Side-chain variants of a nanobody against a phage protein

Target, a phage protein: MEAYKERFIKEYTELSERITKLDNMIKKYEEGTLDFTPDCPLDLLIRQSYYMELYRKVLEKRASYEHINIKGV

Starting nanobody (both chains numbered sequentially): EVQLVESGGGLVQPGGSLRLSCAASGFSFDLYYMSWVRQAPGKGLEWIGRILISGDTNYNPSLKSLVTISRDNSKNTLYLQMNSLRAEDTATYYCARNFYGLANVFDIWGQGTTVTVSS

Computed backbone of the complex, before any changes:
Amino acid sequence: MEAYKERFIKEYTELSERITKLDNMIKKYEEGTLDFTPDCPLDLLIRQSYYMELYRKVLEKRASYEHINIKGV
Amino acid sequence: EVQLVESGGGLVQPGGSLRLSCAASGFSFDLYYMSWVRQAPGKGLEWIGRILISGDTNYNPSLKSLVTISRDNSKNTLYLQMNSLRAEDTATYYCARNFYGLANVFDIWGQGTTVTVSS
């Protein structure tokens, strides 16, 4: 596998993990079960997650054009 | 033309269940967070929940046990499943498109569908 494709898969995988962690924190915040108070306003964290999800959509589209298999990740 | 059209409202008995649909058109549905909001007669708007691009959901904690939001991006359709309905769930139910990832700012609204819970 080409080195840049390995870096691409790593970026996609790490982005996906970060989205999951951020979304879990946001969910706990809105439910009232988060055991600390973030310094950032909730709306900013939700907006960060939104942009991260859009970036991930772009990476998925690129993977199709560039023949990179991301389904295993 | 950007549109949201709710359907599936009606009369239901206490303890019943109902599934609402929201047909979206005129925009890239799969790139938006979507929300359900309701308004009981004579009351203000109450946010029910939102569904993310990923399909994950966030709910109003007071309603979490009663509702399930889902989306079918292949049909450009948002759903609200409601269970164990009570008289206080009588309301007009709206689907709304979240403005660019903002939690409670909505730039497009449907006309609403009315749910009446009565014995």

All structures and binding effects described here are computed predictions rather than measurements.

Step 1. Judged against the starting design, the first baseline, R50E+N58R confers greatly diminished predicted binding. In CDR2, binder R50 forms a salt bridge with target E30, while N58 grazes target I26, K27 and E30. The variant cannot be placed reliably on the target. An acid facing E30 would plausibly turn attraction into repulsion, although the two swaps are not separated. Neither is kept.

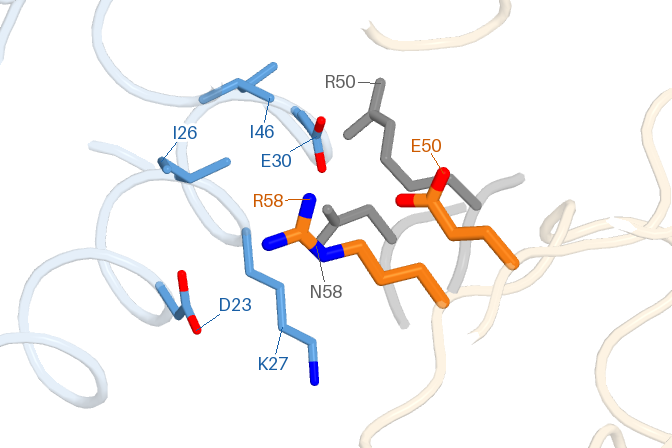
R50E+N58R near target I26, K27 and E30, with old side chains gray, new ones orange and target residues blue. The close-ups each come from a single predicted structure, whose polar contacts are dashed; the text goes by what most predictions agree on, which may be fewer bonds.

Step 2. Adding D56S to the binder should make binding tighter. Binder D56 pairs with target K27 but also lies near the like charge of target D23. Serine only brushes both, so relief of repulsion may outweigh the lost salt bridge. Binder T57 gains a backbone hydrogen bond to target K27, N58 settles against target E30, and Y33 trades a hydrogen bond with target E53 for one to the target I46 backbone. D56S enters the baseline.

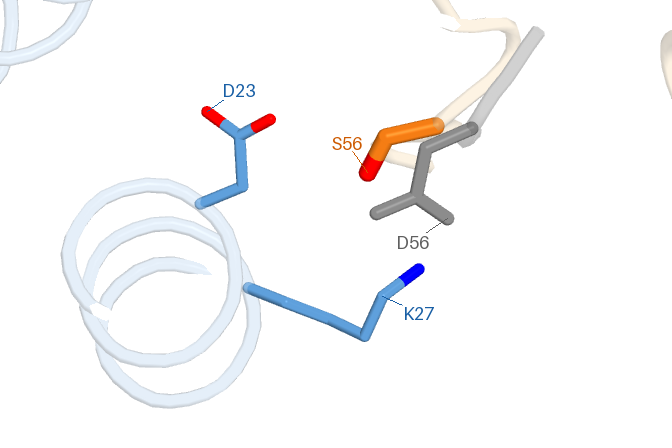
D56S beside target D23 and K27.

Step 3. In comparison to the baseline, the binder carrying S56K+Y100W shows a large loss of predicted affinity. K56 forms a salt bridge with target D23, and W100 in CDR3, like the tyrosine, merely skims the target. The hydrogen bonds gained in step 2 disappear, which may cost more than the new charge pair supplies. Both swaps are dropped.

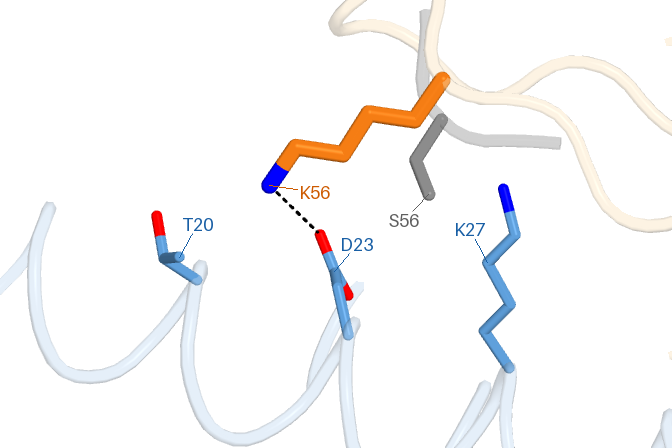
S56K with target T20, D23 and K27.

Step 4. Relative to the baseline, S54I+L102V sharply reduces modelled binding. Binder S54 makes a backbone hydrogen bond with target E53, and L102 in CDR3 rests against target R47. No dependable complex emerges for the variant. A branched hydrophobe may fit poorly in the polar surroundings of S54, but either swap could be responsible, and the baseline stands.

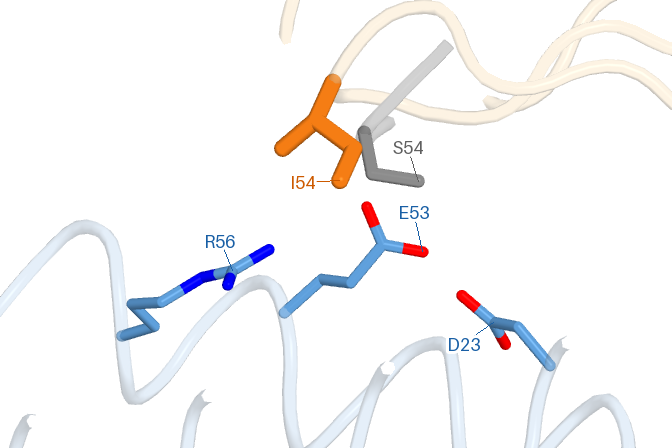
S54I among target D23, E53 and R56.

Step 5. Introducing N58Q is expected to weaken binding. Binder N58 lies against target E30, whereas glutamine makes only glancing contact with target D23, I26, E30 and I46. Neighbouring T57 also loses its bond to target K27. The longer amide seems to disturb the local fit, and asparagine stays.

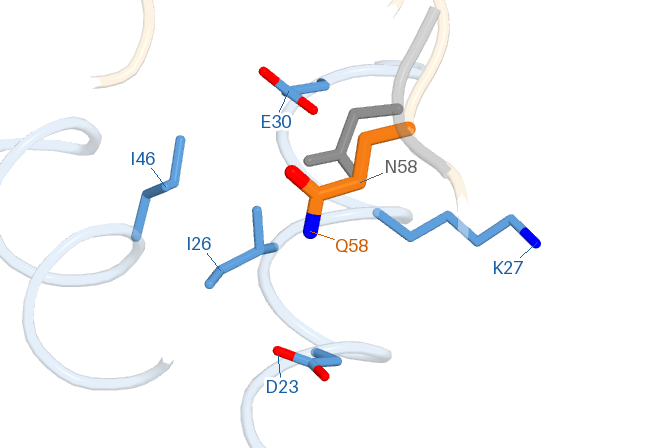
N58Q near target D23, I26, E30 and I46.

Step 6. The binder carrying I53L+S54D shows much lower computed affinity than the baseline. L53 keeps the isoleucine's contacts with target Y50, E53 and L54 and adds K57. Binder D54 gains a salt bridge with target R56 but sits close to the acidic target residues D23 and E53. Repulsion is a likely cost, and the pair is discarded.

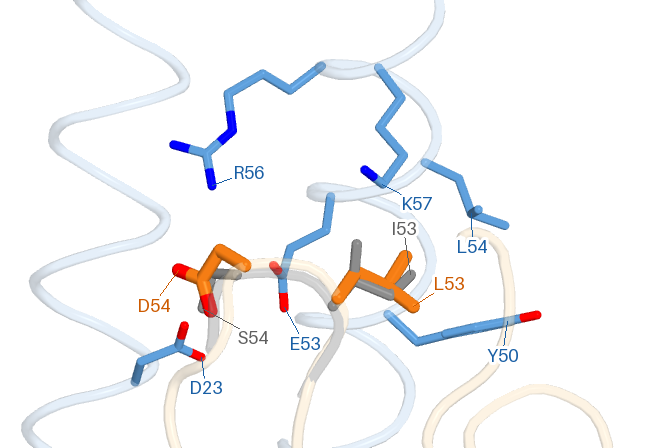
I53L+S54D with target D23, Y50, E53 and R56.

Step 7. Against the baseline, R50M+S56W confers far poorer predicted binding. Methionine cannot replace the salt bridge from binder R50 to target E30, and tryptophan adds bulk where serine lightly touches target D23 and K27. Either could be disruptive, but the variant has no trustworthy bound structure to inspect. Neither swap is retained.

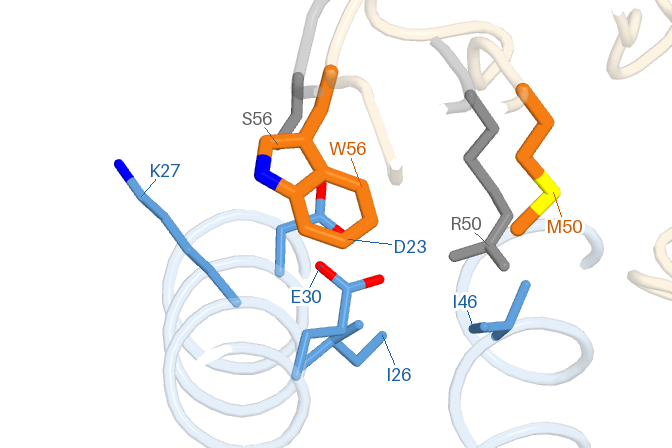
R50M+S56W near target D23, K27 and E30.

Step 8. Adding D30R+L31K is predicted to make binding much weaker. In CDR1, D30 pairs with target K57, while L31 contacts target L54 and K57 and makes a backbone hydrogen bond to target Y50. Afterwards, R30 has no stable partner and K31 only grazes that tyrosine. Target K57 probably repels the newly positive loop, and the baseline is unchanged.

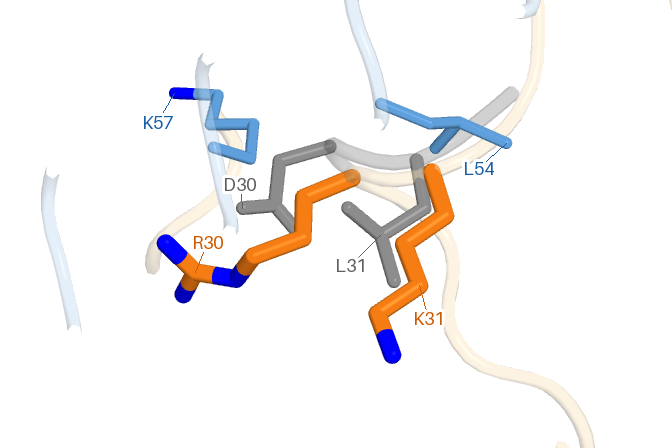
D30R+L31K beside target L54 and K57.

Step 9. Compared with the baseline, the Y33E binder shows a steep fall in predicted affinity. Y33 in CDR1 lies against target I46 and Y50 and hydrogen-bonds to their backbones. With glutamate, no convincing binding arrangement is found. Losing the ring and bringing an acid near target E53 could both contribute. The swap is rejected.

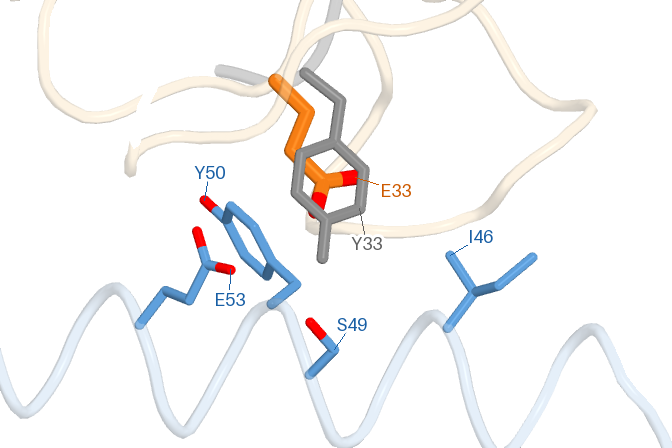
Y33E among target I46, S49, Y50 and E53.

Step 10. Judged against the baseline, I53L alone confers improved predicted binding. Both isomers contact target Y50, E53 and L54, and binder L31 loses its packing against target L54, so the contacts do not explain the gain. The result does point to S54D as the liability in step 6. I53L is carried forward.

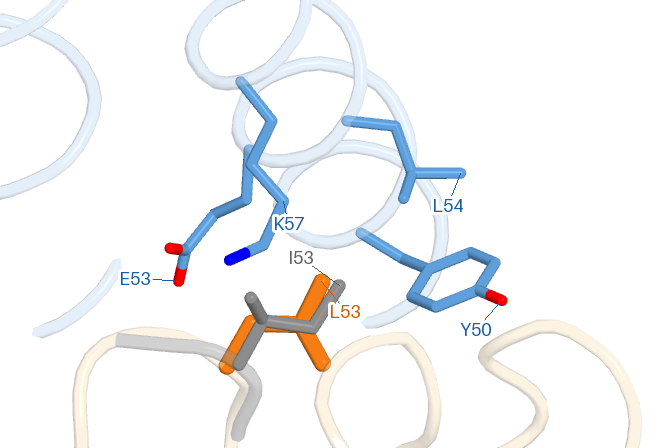
I53L with target Y50, E53, L54 and K57.

Step 11. Adding L31M+L102E should tighten binding. Flexible M31 keeps the backbone bond to target Y50 and reaches target L54 as well as K57. Binder E102 turns simple packing against target R47 into a salt bridge. These gains apparently outweigh lost CDR2 contacts with target E53 and L54, though their separate shares are unknown. Both swaps join the baseline.

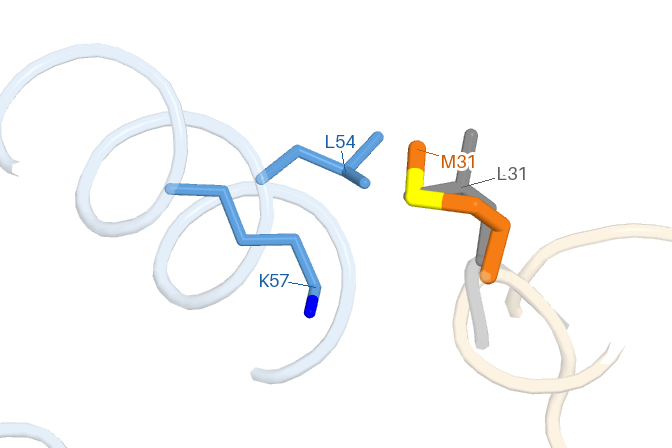
L31M beside target L54 and K57.

Step 12. Next to the baseline, the binder carrying G101R shows a large loss of modelled affinity. G101 in CDR3 just touches target I46, R47 and Y50. The variant's placement is uncertain, but arginine would plausibly crowd this spot and put positive charge beside target R47. Glycine remains.

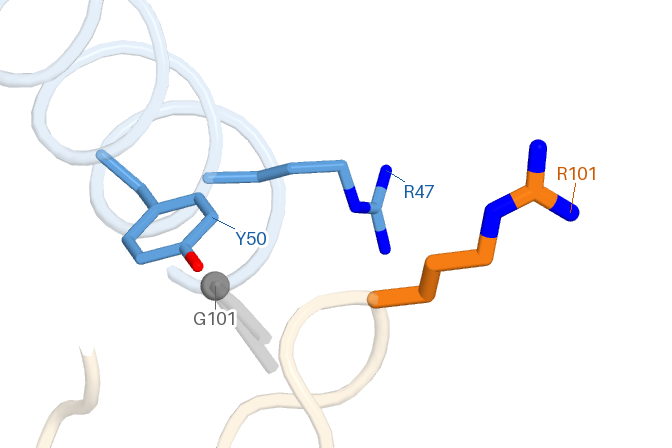
G101R laid onto the earlier design's pose, with target R47 and Y50.

Step 13. Relative to the baseline, M31W+Y33R confers stronger predicted binding. The broad ring of W31 extends packing from target L54 and K57 along the helix to V58 and K61. Binder R33 keeps the bond to the target I46 backbone and loses that to target Y50, but adds a hydrogen bond to target S49 and a salt bridge with target E53. Either swap may drive the gain, and both are kept.

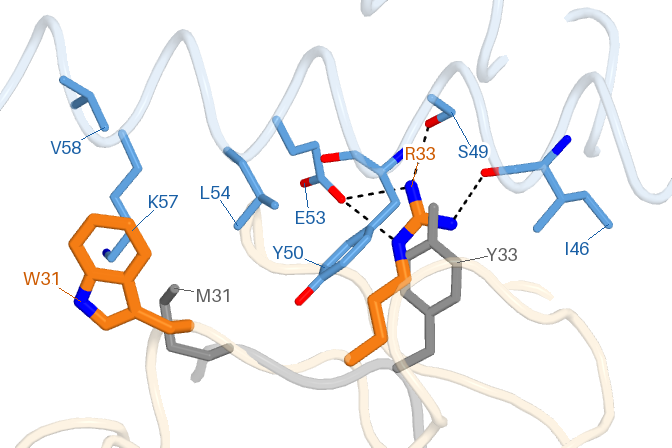
M31W+Y33R along target I46, S49, E53, L54 and V58.

Step 14. Introducing R50K is expected to make binding weaker. Lysine still forms the salt bridge with target E30, so charge alone appears insufficient. Binder A103 loses contact with target I46, while L52 and N58 gain contacts, leaving no clear structural explanation. Arginine's longer reach may suit the site better, and it is retained.

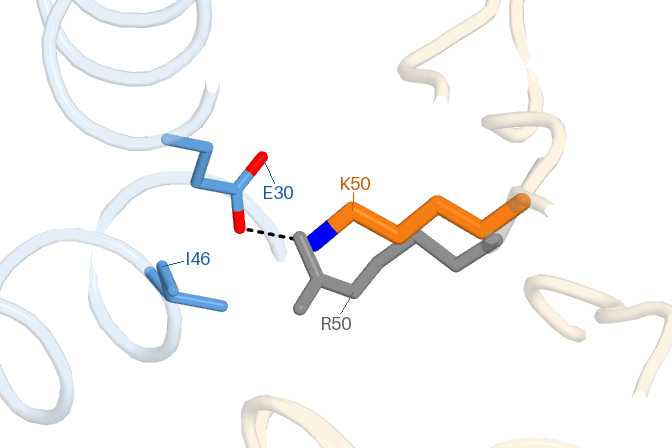
R50K with target E30 and I46.

Step 15. The binder carrying D30S+G101A shows far lower predicted affinity than the baseline. S30 gives up the salt bridge with target K57, while A101 presses against target R47, Y50 and Y51. The lost charge pair may dominate, or the added methyl may crowd a close approach. Neither swap is adopted.

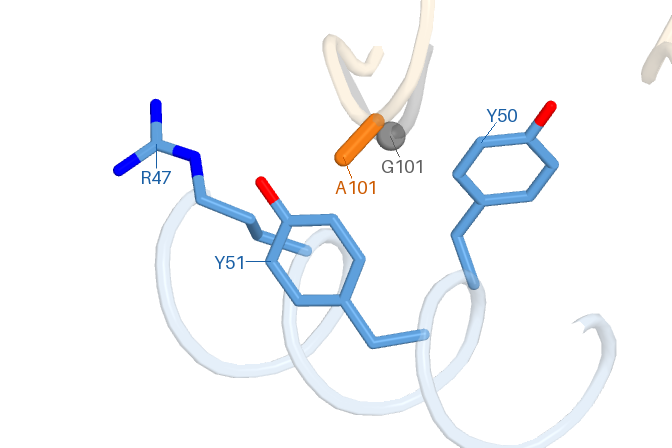
G101A beside target R47, Y50 and Y51.

Step 16. Against the baseline, L52K+L53I greatly diminishes computed binding. Binder L52 only brushes target D23 and E53, whereas lysine pairs with the former and lies against the latter. Binder T57, however, loses its bond to target K27. L53I adds contact with target K57 but reverses the favorable swap of step 10, so lysine cannot be assigned the whole loss. The baseline holds.

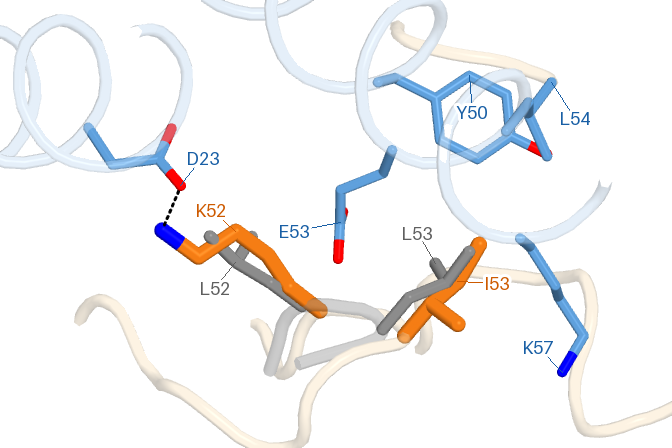
L52K+L53I near target D23, Y50, E53 and K57.

Step 17. Adding R33L should weaken binding. Leucine still contacts target Y50 but cannot make arginine's hydrogen bonds to target I46 and S49 or its salt bridge with target E53. New hydrogen bonds from binder S54 to target D23 and E53 apparently do not compensate, and R33 stays.

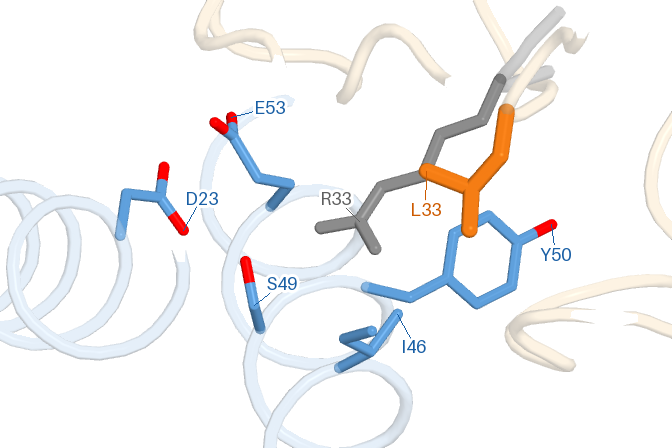
R33L among target I46, S49, Y50 and E53.

The best design of the series is that of step 13, which carries L31W+Y33R+I53L+D56S+L102E and is predicted to bind far better than the start.

Its sequence is: EVQLVESGGGLVQPGGSLRLSCAASGFSFDWYRMSWVRQAPGKGLEWIGRILLSGSTNYNPSLKSLVTISRDNSKNTLYLQMNSLRAEDTATYYCARNFYGEANVFDIWGQGTTVTVSS

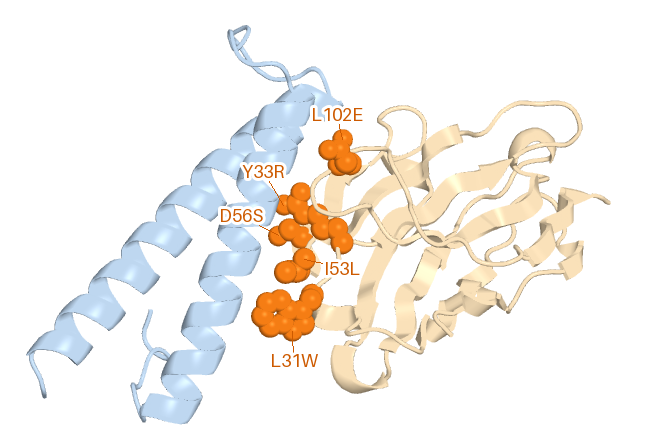
The whole final complex, with the target pale blue, the binder pale orange and side chains that differ from the start as orange spheres.

Against this helical surface, the predictions favor matched charges around a patch of packing. Binder D30 and E102 supply acids for target K57 and R47, while binder R33, R50 and framework K64 supply bases for target E53, E30 and E31. Arginine is preferred to leucine at binder position 33 and to lysine at 50. Packing comes from a large aromatic at 31, against target L54, K57, V58 and K61, from leucine at 53 and tyrosine at 100, both against target Y50, and from A103 against target I46. The support for W31, D30 and E102 comes from paired swaps only.

The predictions also favor small, neutral side chains at several binder positions: serine at 54 and 56, asparagine at 58 and glycine at 101. They disfavor acids near target D23 and E53, positive charge facing target K57 or R47, and changes that cost binder T57 its backbone bond to target K27. An added salt bridge is no guarantee, since several variants gain one and still lose much of their predicted affinity.